Q: The target is the bacterial copper chaperone PCu(A)C, with this sequence: MMRKLMLAAAMLLPLSAMAEVKVVDAWIPEAPPNAQAMAAFMVMENDEDKEVKVLSAFAPGFNTIELHKSVEVDGMHKMIKQDAFVIPSMGSLTLKPGSYHIMLIGVQDPRPKAGDVIPVRLDFADGKQMTVQVPVKKRADMMQRMENMQKMQGH

The starting design is a 67-residue minibinder: EDDRFVVIFFFWPDDDDDDDEDVVVFFYVEGPGRPEDNPDLLKKLEDFFLDLAKKHGLKLDVSVRDQ

Modelled complex:
């Protein structure tokens, strides 16, 4: 009995100590009912004295998950697929609109709604993984107003 | 045709107002064939949504994808 209890305690401690990054402020904006893609945003903080790389991600309910960076070209931002996210030594990487993000492509049923939590797995270059519980947040009121204005112009 | 493409548009607020970080909405458009076969359609879509973003003080991000 003592050996099994000690093993359980040891497994809890090493698991917590092996997280590659600290993730804060994770969120996914709720998409319109017919949207075929969604995006995940977060801040990844690296307290190691070496860079950390995320090579891929996975989330249930989507066909394809990609790492993207938005770059401005001629007054328009274009999303460019990335082979990795690089978090600097003793630094951070911010995923936010207009910058880096995780693109969630091919939305399956049941479609995510505000209040849902989506587990997003991050796969690191050293073979480690972590899962982030990412809440889906309501759409912004501004875009709802744009949709309403389009309907009013439809005669 | 069997091939289809998707264009994804993200709208988000201008950086000057941090209080509106959660203003992100997606539009998507499906079209037949490949993106390179539809340059006029792509141009029209991009111009339309860019103009819409400018009218509402929003930024626009675009992704064009094969299916």

Where do they meet?

A: The binder's third strand pairs with the target's backbone at His77 and Met79, beside Met76. Its first strand reaches target Ala39, Met79 and Met103, while a loop and its second strand lie near Trp27, Pro29 and Pro97. A methionine-rich target helix offers further contact. Every structure and binding outcome here comes from a prediction model, not from measurement.

Q: The first trial combines F10H and S63V. What happens?

A: The pair is predicted to weaken binding. Binder Phe10, in the first strand, touches target Ala39, Met79 and Met103, and Ser63, in the third, touches Met79. The variant cannot be placed reliably. A polar histidine may suit that nonpolar patch poorly, but the two effects cannot be separated.

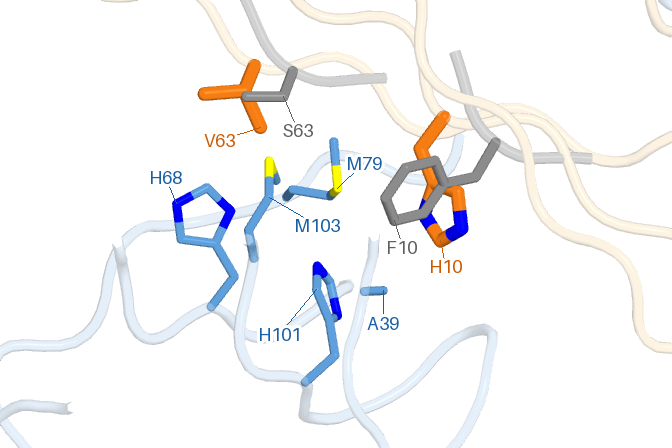
F10H and S63V near target Ala39, Met79 and Met103, with old side chains gray, new ones orange and target residues blue. Each close-up shows one of several predicted models, with close polar atoms joined by dashes; the text follows the consensus of the predictions, so the two can differ.

Q: What about H56N, in the binder's helix?

A: Predicted affinity is about level. His56 rests against target Met149, whereas Asn56 makes a hydrogen bond involving backbone with target Arg145. Binder Arg65 also leaves target Ile105. The starting design remains the parent sequence, the running best on which each trial builds.

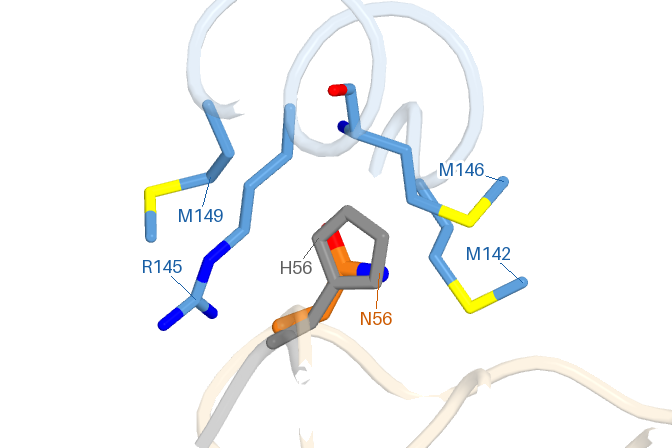
H56N beside target Arg145 and Met149.

Q: And L60V, in the third strand?

A: It is a predicted gain. Val60 keeps the backbone hydrogen bond to target His77 and adds contact with Met76. Binder Val62 now reaches target Lys78, though Arg65 loses Ile105. Valine's branched side chain favors strands, which may help this pairing. L60V joins the parent sequence.

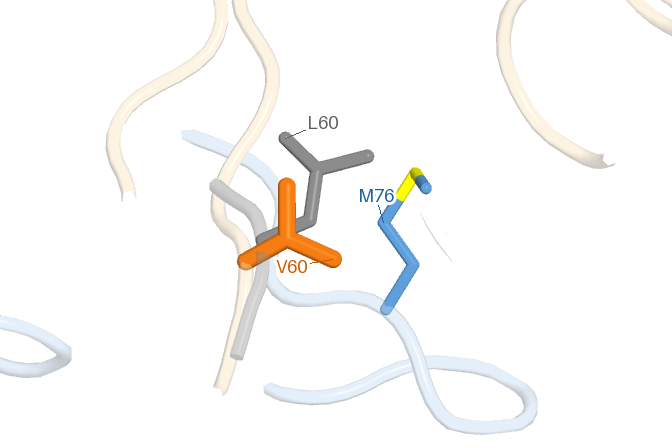
L60V next to target Met76.

Q: How does F10M fare?

A: It is computed to be roughly neutral and is not kept. Of Phe10's partners, target Ala39, Met79 and Met103, methionine retains only Met79, and binder Val24 loses target Trp27. An aromatic ring apparently is not essential here.

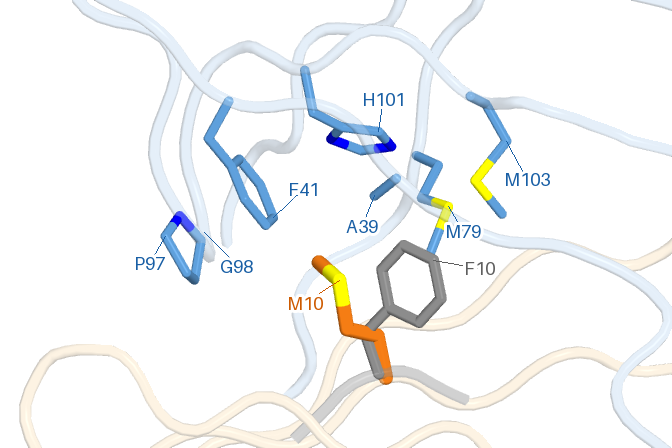
F10M among target Ala39, Phe41, Met79 and Met103.

Q: And F10A at the same position?

A: This variant is expected to be a weaker binder, and its placement is uncertain. Alanine's methyl group probably cannot span the space toward target Met79 and Met103. Since methionine is tolerated, the position seems to need nonpolar bulk.

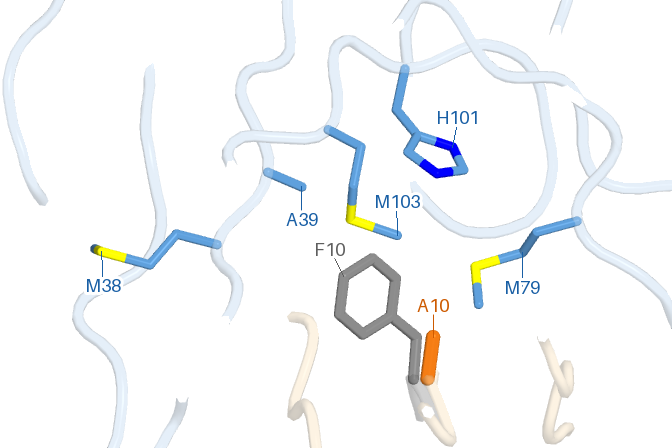
F10A facing target Ala39, Met79 and Met103.

Q: What comes of V25T, F26Y and F27M together, in the second strand?

A: Predicted affinity hardly moves. Thr25 keeps target Met143 but loses Met146. Tyr26 keeps Met38, trades Ala37 for Ala31 and Pro32, and hydrogen-bonds to the Ala39 backbone. Met27 gives up Phe27's contacts with target Met146, Met149 and Gln150. Other binder residues also leave that helix, so perhaps gains offset losses. The parent sequence stands.

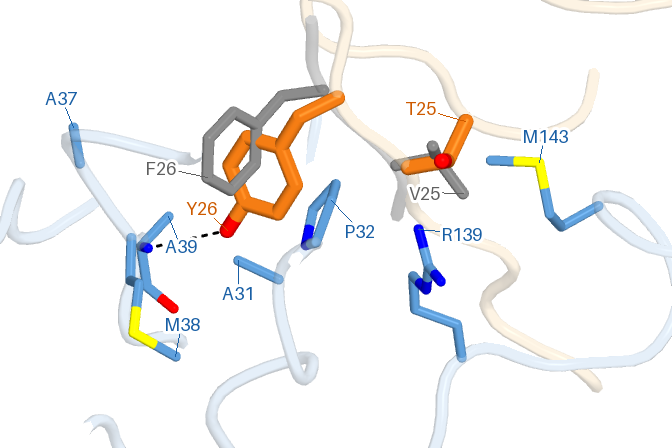
F26Y and V25T near target Pro32, Met38, Ala39 and Met143.

Q: What does F26V do alone?

A: It is predicted to strengthen binding. Phe26 lies against target Ala37 and Met38, while Val26 touches Ala35 instead, and binder Val24 loses target Trp27. These contacts do not explain the gain, though valine's preference for strands might contribute. The substitution is carried forward.

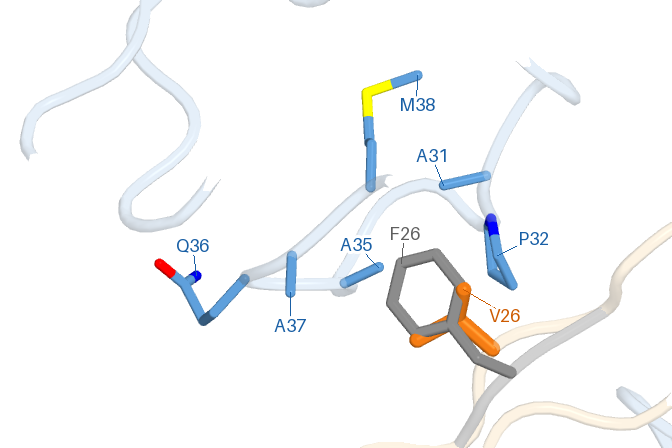
F26V beside target Ala35, Ala37 and Met38.

Q: How about V24T with H56Y?

A: Predicted affinity falls sharply. In the parent sequence, loop residue Val24 nestles against target Pro29, Phe41 and Pro97, while His56 only grazes Met149. No dependable arrangement emerges for the variant. Threonine would put a hydroxyl among nonpolar rings, a plausible cost, but Tyr56 could also be responsible.

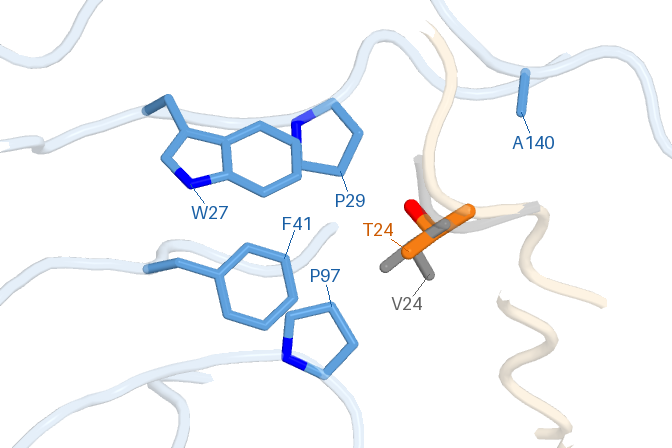
V24T among target Pro29, Phe41 and Pro97.

Q: And V24Q by itself?

A: It is a large predicted loss, with no trustworthy model of the complex. This time position 24 is the only change. Glutamine is longer and polar, and the patch formed by target Pro29, Phe41 and Pro97 probably offers its amide little to bond with.

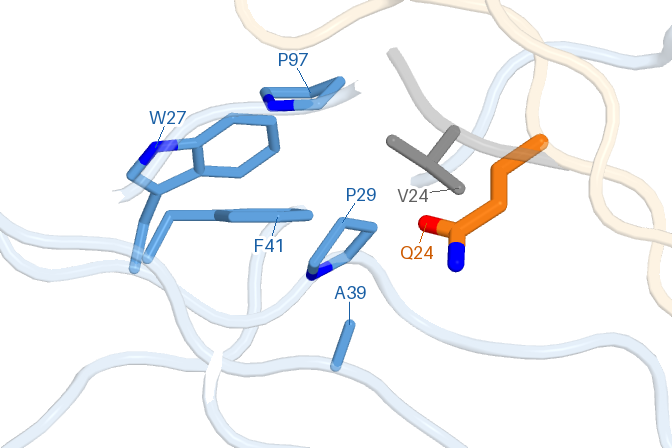
V24Q near target Trp27, Pro29, Phe41 and Pro97.

Q: What if that loop takes D22N, V23L and V24Y?

A: The combination is computed to be strongly unfavorable, and the binder's position is unresolved. Beforehand, Asp22 touches target Trp27, Val23 touches Arg139, Ala140 and Met143, and Val24 occupies its nonpolar patch. Tyrosine may be too large there. That would fit a preference for a compact nonpolar residue, although three substitutions share this result.

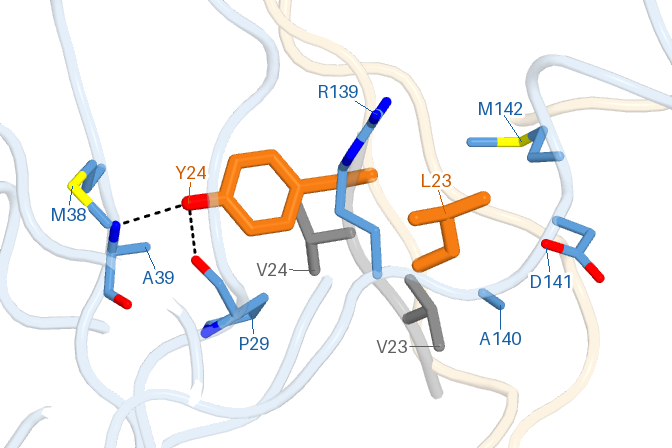
V24Y and V23L near target Pro29, Arg139 and Ala140.

Q: What is the effect of E46P, in the binder's helix?

A: It is expected to give a much weaker binder. Glu46 lies against target Met76, and the variant has no reliable placement to compare. Proline lacks the backbone hydrogen that a helix uses for bonding, so it may distort the binder as well as remove that contact.

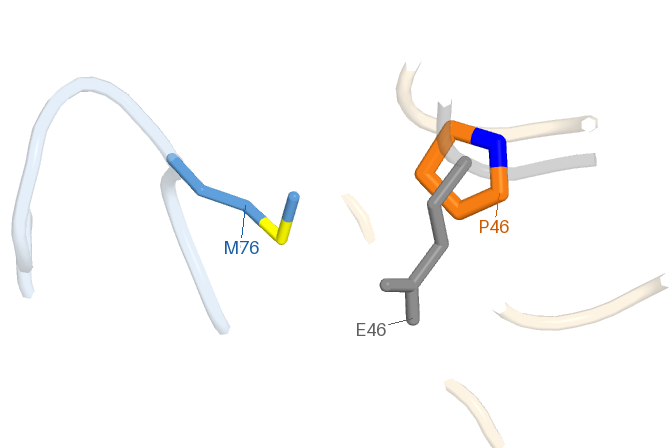
E46P beside target Met76.

Q: What about H56N together with D61A?

A: Predicted affinity rises. Asn56 only brushes target Arg145 and Met149, much as His56 brushes Met149. In the third strand, Ala61 keeps contact with target His77 and Met79 but loses Asp61's hydrogen bonds to Ser70 and the backbone of Lys78 and Met79. Binder Val60 adds a hydrogen bond to His77, Leu50 reaches target Gly75, and Glu21 replaces Asp22 against target Trp27.

H56N alone was neutral in an earlier parent sequence, which points tentatively to D61A. Burying a charged aspartate may cost more than its hydrogen bonds repay. Both substitutions are kept.

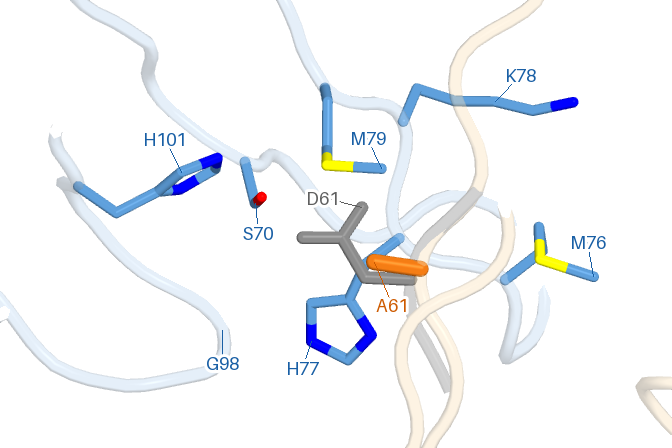
D61A near target Ser70, His77, Lys78 and Met79.

Q: How do I8V, D15I and V60S perform?

A: They bring a steep predicted loss and leave the complex uncertain. Ile8, in the first strand, touches target Ala37 and Met103, and loop residue Asp15 has no lasting target contact. Val60 touches Met76 and bonds to His77. Serine could loosen that strand pairing and valine could shorten position 8's reach, but neither is isolated.

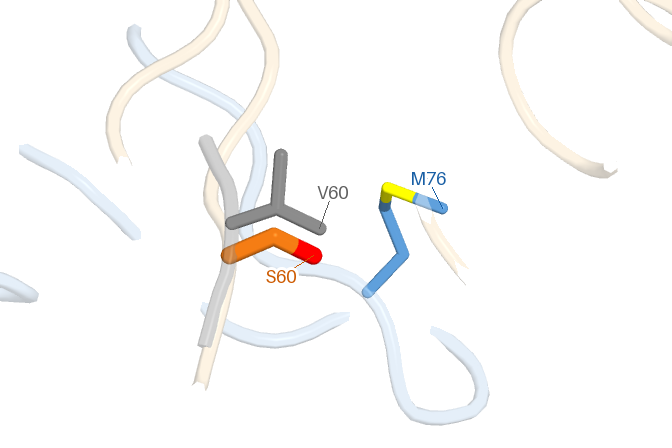
V60S next to target Met76.

Q: And F10M, Y28S and S63L as a set?

A: The set is computed to be favorable, and the binder shifts on the target. Met10 keeps target Met79 and His101 while exchanging Ala39 and Met103 for Phe41 and Pro97. Ser28 retains Tyr28's contact with target Gln36 and adds a hydrogen bond to its backbone. Leu63 reaches His68 as well as Met79.

Binder Val6, Val24 and Val25 gain target Gln36, Trp27 and Pro32, respectively, while Ile8 loses Met103 and Val60 loses its extra bond to His77. F10M alone was neutral earlier, so the benefit may depend on its companions or on the shift. All three enter the parent sequence.

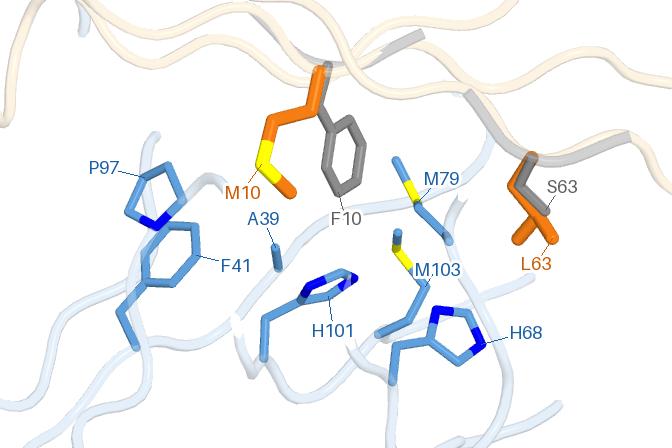
F10M and S63L among target Phe41, His68, Met79, Pro97 and His101.

Q: What follows from M10F with L50Q?

A: Together they are predicted to weaken binding greatly. Phe10 keeps target Met79 but moves from Phe41, Pro97 and His101 to Met38, Ala39 and Met103. In the helix, Gln50 keeps Leu50's contact with target Met76 and hydrogen-bonds to the Gly75 backbone. Binder Val25 loses Pro32, and Val26 trades Ala37 for Ala35. Phenylalanine served in earlier designs, so it may fit the shifted interface less well, or Met76 may prefer a nonpolar neighbor.

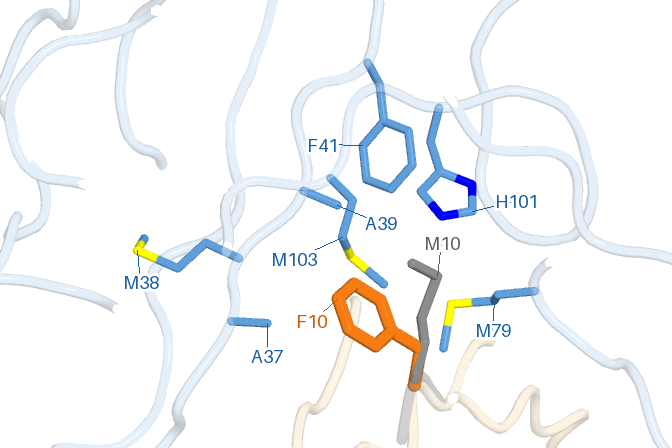
M10F among target Met38, Ala39, Phe41, Met79 and Met103.

Q: What about V23G and L63S?

A: Little change in affinity is predicted, and neither is kept. Val23 by now has no persistent target contact, and Gly23 just skims Met142. Ser63 keeps target Met79 but loses His68. Binder Ile8 and Val26 gain target Met103 and Met38, while Leu58 loses Met146. Leucine at 63 thus looks dispensable, unless other changes compensate.

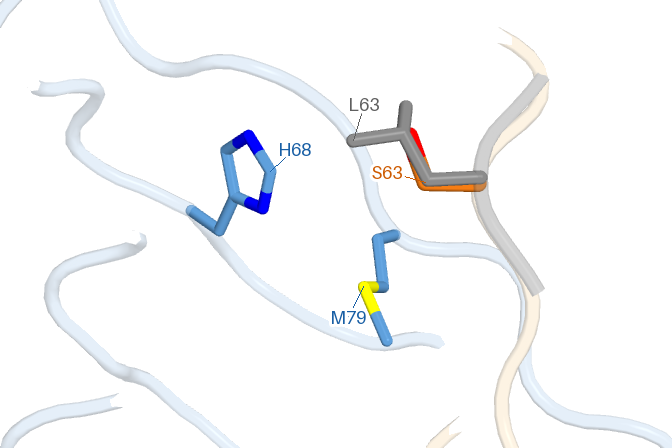
L63S beside target His68 and Met79.

Q: How do P13W, V26L and R65Q turn out?

A: The variant is expected to be a weaker binder. Trp13, in the first strand, reaches target Arg145 and Met149, where proline had no stable contact. Leu26 extends from target Ala37 to Met38, Ala39 and Met103. In the third strand, Gln65 loses Arg65's salt bridge with target Glu66 and most of its contact with Ile105. Binder Asp22 gains Trp27, and Phe11 loses Met146. The missing charge pair may outweigh the added contacts, but the cause is not isolated.

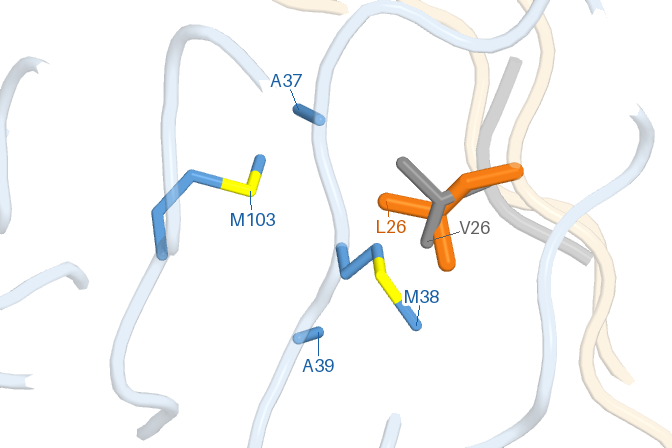
V26L near target Ala37, Met38, Ala39 and Met103.

Q: Which design is best overall?

A: The one carrying F10M, F26V, Y28S, H56N, L60V, D61A and S63L. It is expected to be a much stronger binder than the start, and its interface is modelled with confidence. Its sequence is: EDDRFVVIFMFWPDDDDDDDEDVVVVFSVEGPGRPEDNPDLLKKLEDFFLDLAKKNGLKVAVLVRDQ

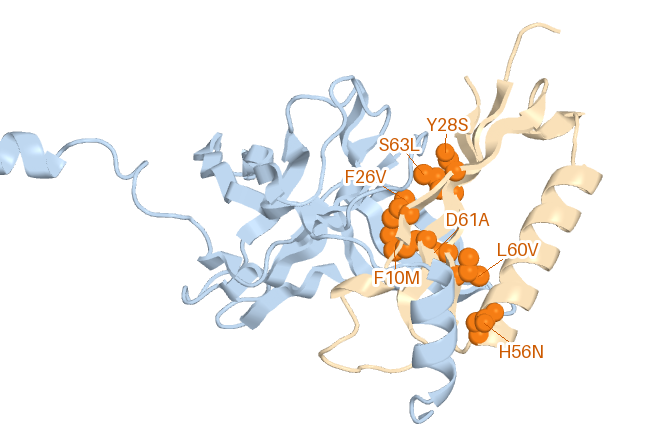
The final complex, with the target pale blue, the binder pale orange and side chains that differ from the start as orange spheres.

Q: What does this target want from a binder?

A: The predictions favor a strand paired with the target's backbone at His77 and Met79, through binder Val60 and Val62, with valine preferred over leucine at 60 beside target Met76. Small, uncharged Ala61 appears to suit the position between them. They also favor compact, nonpolar Val24 against target Pro29, Phe41 and Pro97, and a sizable nonpolar residue at 10 against Met79, which is methionine in the best design. Valine is preferred over phenylalanine at 26.

On less direct evidence, they favor keeping binder Leu50 against target Met76, Ser28 bonded to Gln36, and Arg65 paired with Glu66. Positions 56 and 63 tolerate some variation.

The substitutions to avoid, by these predictions, are glutamine at 24 and probably other polar or bulky residues there, alanine at 10, and proline at 46 in the helix. Extra contacts or hydrogen bonds do not by themselves assure a predicted gain.